The starting design was a 67-residue, three-helix minibinder modelled against an SIS domain-containing protein from Bacillota.

Target sequence: MMLDVSHRVYIYGKGSSAQVTNEMKLRFMRLGLVCEAITDDHMMRTNRVLIDETCVVIAISISGETKVVIDSLKDAKCFGAKTILITANQNSELKEISDELILVAVKDSLEYGTTISPQFPILVVVDIFYTYYMNLNRDFRKELFNNSLEALNIRETFYIKSQEKILKNKKTPSLR

Starting binder sequence: MSEELRREFQEYAIQAVRTLARFAGIPIEEAGRIVAHVLKARLDRESSEEHRSLLKEMLEILEELMQ

Modelled complex:
């Protein structure tokens, strides 16, 4: 499955997953995707009215048991959206509720007394998707980046000319 | 870090490569190079010693398998 810049992306995650949900949104926005992170129960239920076959819905539930997240993902699939579940839960039933399942490190791999965040494996997934999609559209992404810098290029041209003038100035060769 | 945690993250690294290869429809070797690149980049900016240790274990198994 590949993300399409012409589609809307919704990312669902709450509680301990809310931060990584927002991080994924920010990464995807830098790729030029129209996306939104939904971290509130009511907003997830309300958002179903916006879901159709042009949408991609990514649900993040480490436990695989976050009811509003799982139910909202099922709704999205019923409405024709492309659906992805990111979870640490190996329950085979979860393979059927979405079009794609991304299994991260299992929950019991996180030990008592460690500083390892339960979200850490999910952040690795975010990095992988970001890197792949950026490389896939590298020439297109470069063009968007260069266009956004055109206003700064006017200021940089002024800066370059001012530096050349400074380099030619010999008023005080040794003192500041 | 326990051997059980180390093993689980090594398996997760291998799963990540397989997932990317299937998702993107690219050869497993190319997916392996992308994931390894991501792990190296993340290791460079990671300050948690436990996270760094896991990243190193993940990277080592991928580099070993890609030889």
């Amino acid at each position: 499955m590949m993300l399409d810049v012409s589609h809307r992306v919704y990312i669902y995650g709450k509680g301990s997953s809310a931060q990584v949900t927002n991080e994924m949104k920010l990464r995807f926005m830098r790729l030029g995707l129209v996306c939104e992170a939904i971290t509130d129960d009511h907003m997830m239920r309300t958002n179903r009215v916006l879901i159709d076959e042009t949408c991609v819905v990514i649900a993040i539930s480490i436990s695989g048991e976050t009811k509003v997240v799982i139910d909202s993902l099922k709704d999205a699939k019923c409405f024709g959206a492309k659906t992805i579940l990111i979870t640490a839960n190996q329950n085979s039933e979860l393979k059927e509720i979405s079009d794609e399942l991304i299994l991260v490190a299992v929950k019991d791999s996180l030990e008592y007394g460690t500083t390892i965040s339960p979200q850490f494996p999910i952040l690795v997934v975010v990095d992988i998707f970001y890197t792949y999609y950026m490389n896939l559209n590298r020439d297109f992404r470069k063009e968007l980046f260069n266009n956004s810098l055109e206003a700064l290029n006017i200021r940089e041209t002024f800066y370059i000319k001012s530096q050349e003038k400074i380099l030619k100035n010999k008023k005080t060769p040794s003192l500041r | 870090m326990s051997e059980e945690l180390r093993r689980e993250f090594q398996e997760y690294a291998i799963q990540a490569v397989r997932t990317l290869a299937r998702f993107a429809g690219i050869p497993i070797e190319e997916a392996g190079r992308i994931v390894a690149h991501v792990l190296k980049a993340r290791l460079d900016r990671e300050s948690s010693e436990e996270h760094r240790s896991l990243l190193k274990e993940m990277l080592e198994i991928l580099e070993e398998l890609m030889q």

On the binder's first helix, F9 and Y12 lay against the target around A105 and P121, T19 and F23 met target I102, and R22 formed a salt bridge with target E100. The second helix placed V38 against target D127, I128 and T131, while its R42 and R45 paired with D127. From the third helix, H51, L54 and L55 gathered around target F120.

All structures and binding outcomes described here came from computation, not experiment. Each design made replacements in the binder and was compared with the template, the best design up to that point.

Together, F9I and V38E seemed to diminish predicted affinity sharply. The variant could not be placed on the target with confidence. Binder F9 had rested on target A105, F120 and P121, and V38 on D127, I128 and T131. A glutamate beside the acidic D127 may have been repelled, although the loss of the aromatic ring could also have mattered.

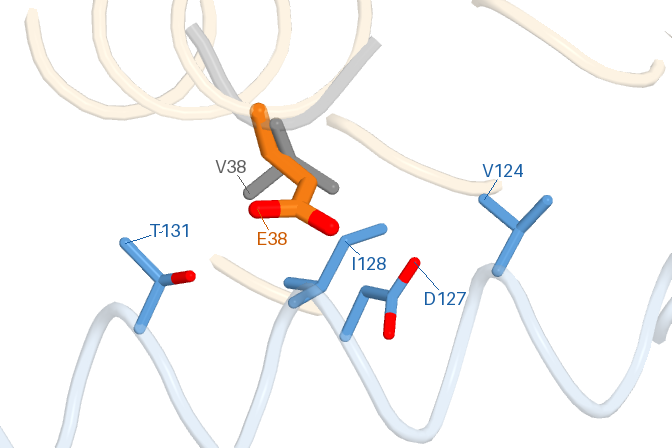
V38E laid onto the earlier pose near target D127, I128 and T131, with the old side chain gray, the new one orange and target residues blue. Here and below, any dashes link polar atoms that lie close in one sampled model; the text goes by what most predictions agree on, which may be fewer bonds.

The variant carrying E8V and F23V was predicted to be a better binder than the template. Binder E8 had sat close to the like-charged target D108, whereas valine packed against A105 and V106. Binder V23 kept target E100 and F129 but gave up I102, and binder L20 and I26 reached target F129 and Y132, respectively. Relief of charge repulsion was a plausible contributor, though neither replacement was tested alone. Both were carried forward.

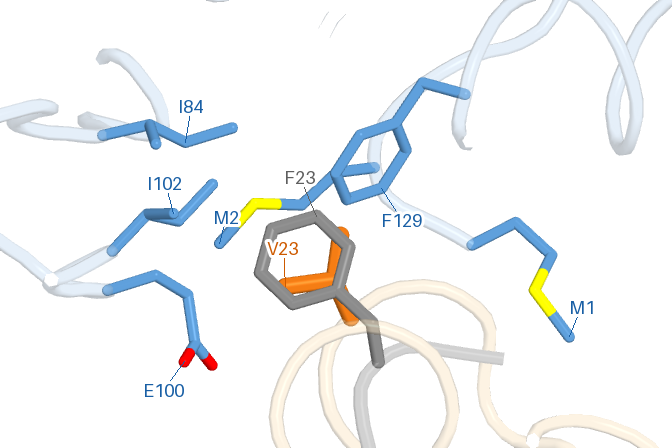
F23V beside target E100, I102 and F129.

Under T19I, the modelled interface became much weaker. The binder's threonine had packed against I102 on a target strand, and with isoleucine no reliable pose emerged. The larger side chain may not have fitted the helix as it then sat, and the template was retained.

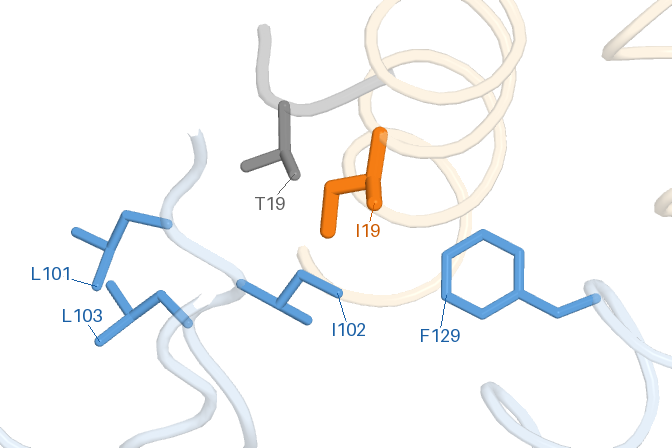
T19I beside target L101, I102, L103 and F129.

L20A was a computed improvement on the template. Binder L20 had touched target I128, F129 and Y132, while alanine met only I128, and the binder shifted. Further along the first helix, V8 moved from target A105 to K107, E11 reached A105 and Y12 reached V106, although F9 lost A105 and F120. Removing bulk may have let the whole helix settle more favorably. This design became the template.

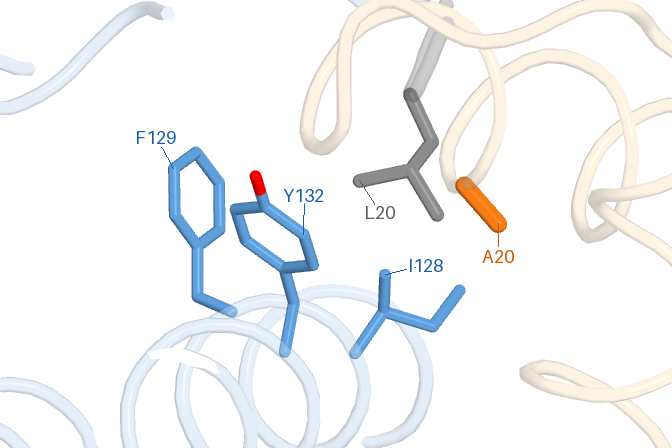
L20A beside target I128, F129 and Y132.

With V38I, the binder was expected to hold the target far more loosely. Isoleucine met the same target residues as valine: D127, I128 and T131. Elsewhere, binder R22 lost its hydrogen bond to the target L101 backbone and H37 left T131, but Q15, R42 and E50 gained contacts. This mixed exchange did not explain so large a decline, and the replacement was dropped.

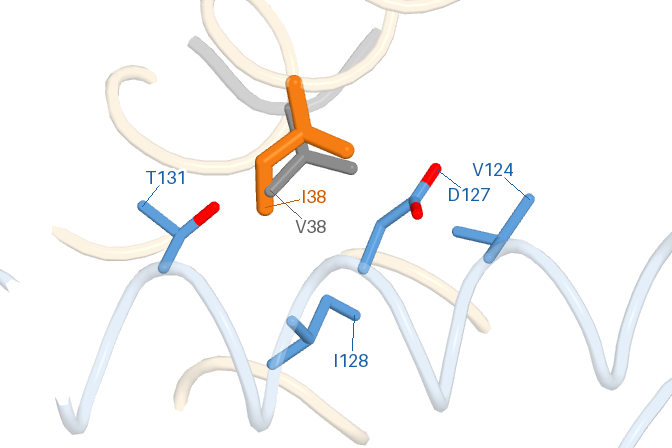
V38I beside target V124, D127, I128 and T131.

According to the model, T19I on this newer template probably lowered affinity severely. Binder T19 now lay among target I102, V125 and I128, a hydrophobic setting that would ordinarily suit isoleucine, yet the variant again had no dependable placement. Matching the chemistry of the site was apparently not enough in this background.

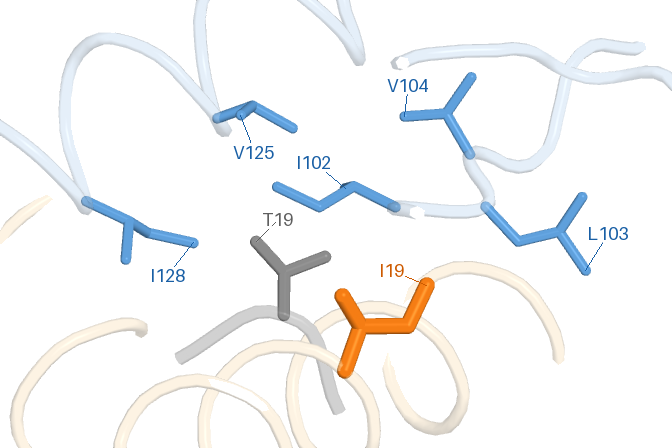
T19I laid onto the earlier pose near target I102, V104, V125 and I128.

Q15S appeared to reduce predicted affinity greatly. Binder Q15 had packed against target L103, whereas serine hydrogen-bonded to that residue's backbone, and the pose moved. Binder Y12 lost target V106 and its hydrogen bond to the K107 backbone, and E11 lost A105. New contacts around target V104 and A105 seemingly did not compensate for this rearrangement, so the template stood.

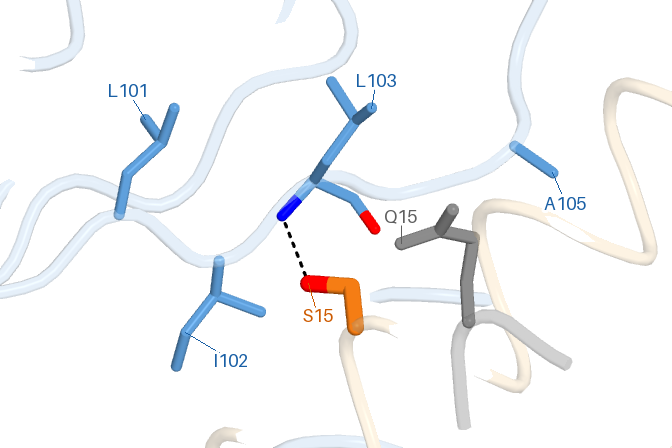
Q15S beside target I102, L103 and A105.

The design combining R22W and R42Y was modelled as a far worse binder than the template. Its position on the target was left uncertain. Binder R22 had paired with target E100 and hydrogen-bonded to the L101 backbone, while R42 had paired with D127 and touched F120. Neutral aromatic rings could reproduce neither salt bridge, which offered a likely explanation without showing which replacement cost more.

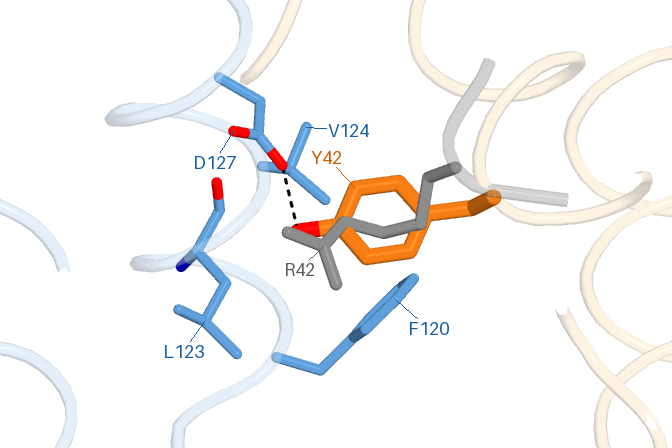
R42Y beside target F120, L123, V124 and D127.

R42K made the predicted interface much weaker. No trustworthy pose was found, even though the positive charge was preserved. Lysine is shorter than arginine and lacks its flat guanidinium group, so it may have been unable both to pair with target D127 and to rest on F120. Arginine stayed in the template.

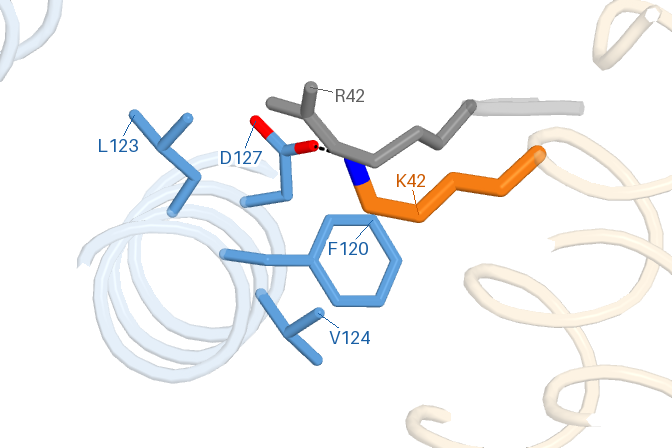
R42K beside target F120, L123, V124 and D127.

L5E, V35A, V38W and E50D jointly amounted to a large computed regression. The complex could not be modelled with confidence. In the template, binder L5 had packed against target L110 and V38 against the helix bearing I128, whereas V35 had no stable contact and E50 only grazed T114 and T115. A charge at position 5 or a bulky ring at position 38 was the likelier cause, but neither was isolated.

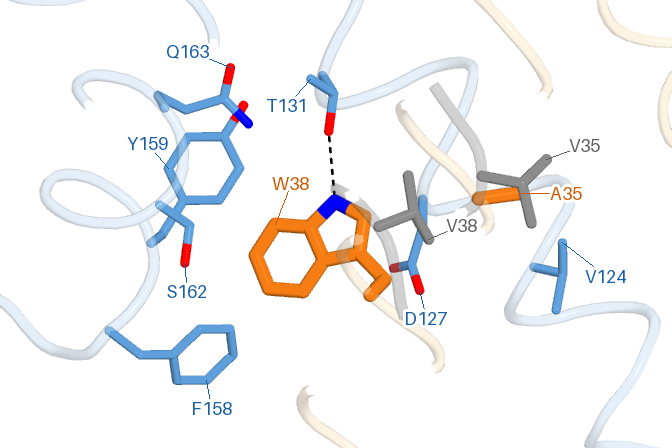
V38W and V35A with target V124, D127, T131, F158 and Y159.

With H51Y, the binder was predicted to grip the target far more tightly. Histidine had packed only against target F120. Tyrosine kept that contact, extended to S117 and L123, and hydrogen-bonded to S117. Its longer ring and hydroxyl seemed well suited to this hydrophobic patch with a polar edge. Binder R42 also reached target L123 and M58 reached V124, although Y12 lost its hold on V106 and the K107 backbone. The replacement entered the template.

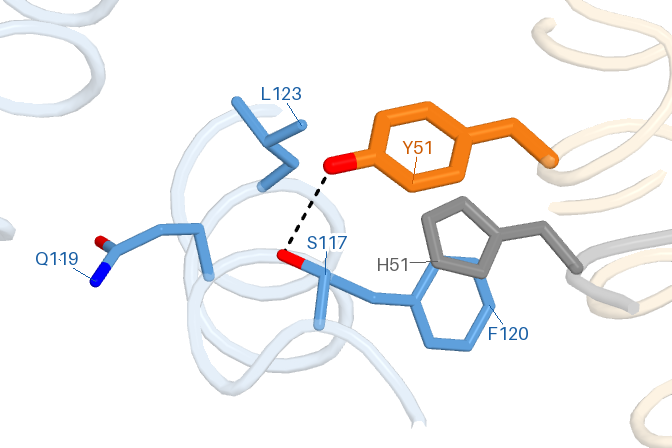
H51Y beside target S117, Q119, F120 and L123.

In the model, the combination of R22E, H37E, R45M and L54Y probably lowered affinity substantially. Binder positions 22 and 45 lost their salt bridges to target E100 and D127, respectively, and scarcely met the target afterwards. Position 37 lost a marginal contact with target T131. Binder Y54 kept target I116 and F120 and added a hydrogen bond to the T115 backbone, but any benefit was presumably outweighed by the lost charge pairs. None of these replacements was kept.

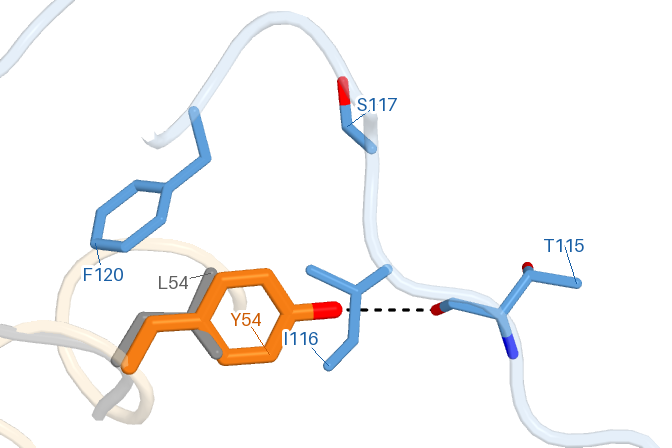
L54Y beside target T115, I116, S117 and F120.

V38I, tried on the template containing Y51, seemed to diminish computed affinity. The side chain still met target D127, I128 and T131, but the pose shifted. The extra carbon may have nudged the second helix, though the contacts revealed no specific cause. Valine was retained.

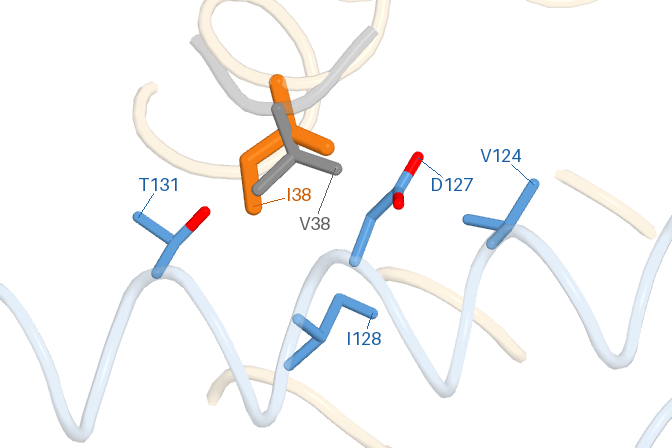
V38I beside target V124, D127, I128 and T131.

The variant with Q15S, T19I, A24H and V38I was predicted to be a better binder than the template. Binder S15 hydrogen-bonded to the target A105 backbone, leaving the L103 and V104 contacts of glutamine, while I19 added V104 to those of threonine. Binder H24 kept target Y132, reached T131 and hydrogen-bonded to the I128 backbone, as I38 let go of T131. Binder Y12 also recovered target V106 and the K107 backbone.

Q15S, T19I and V38I had each fared poorly alone, so their effects appeared to depend on context. Serine may have vacated room at target V104 for I19, and H24 may have compensated at T131, but no individual replacement could be credited. All four were carried forward.

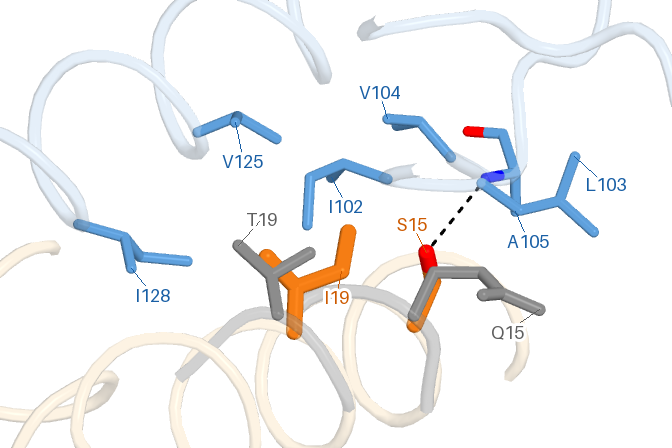
T19I and Q15S beside target I102, V104, A105, V125 and I128.

Under E11D, S15E, R22Q and L54I, the modelled interface became far weaker. Binder D11 preserved the salt bridge to target K107, and I54 still packed against I116 and F120. However, E15 lacked serine's hydrogen bond to the target A105 backbone, and Q22 exchanged the E100 salt bridge for a hydrogen bond. Binder Y12, I19 and L39 also lost packing. The changes at positions 15 and 22 were plausible causes, and the template was left unchanged.

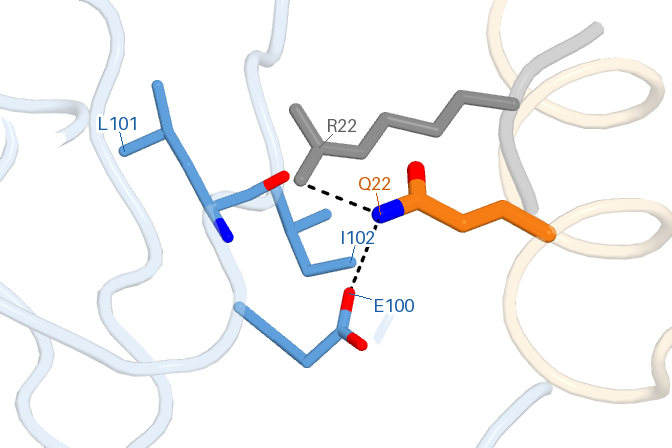
R22Q beside target E100, L101 and I102.

The best design overall thus carried E8V, Q15S, T19I, L20A, F23V, A24H, V38I and H51Y. It was predicted to bind far better than the starting design, with a confidently modelled interface.

Final binder sequence: MSEELRRVFQEYAISAVRIAARVHGIPIEEAGRIVAHILKARLDRESSEEYRSLLKEMLEILEELMQ

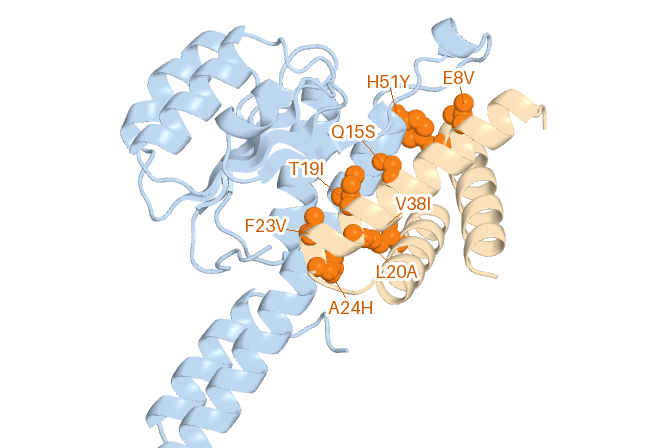
The final complex, with the target pale blue, the binder pale orange and side chains that differ from the start as orange spheres.

For this target, the predictions favored hydrophobic packing bordered by charge pairs. Tyrosine at binder position 51 gave the clearest single gain, meeting target S117, F120 and L123, while binder L54, L55 and M58 surrounded F120. Binder Y12, never varied, spanned target A105 to K107 and the patch around P121. Near target I128, the predictions preferred alanine to leucine at binder position 20. Valines at positions 8 and 23 were favored as a pair, and S15, I19, H24 and I38 only as a group.

The predictions also favored arginine at binder position 22, facing target E100, and at positions 42 and 45, facing target E23 and D127. Every design that replaced one of these arginines fared much worse, although only position 42 was tested alone. The choices to avoid were therefore the loss of these arginines, even to lysine at position 42, and, less certainly, an acidic or very bulky residue at position 38. Isolated replacements at positions 15, 19 and 38 were likewise disfavored, since a side chain's predicted value there seemed to depend on the rest of the interface.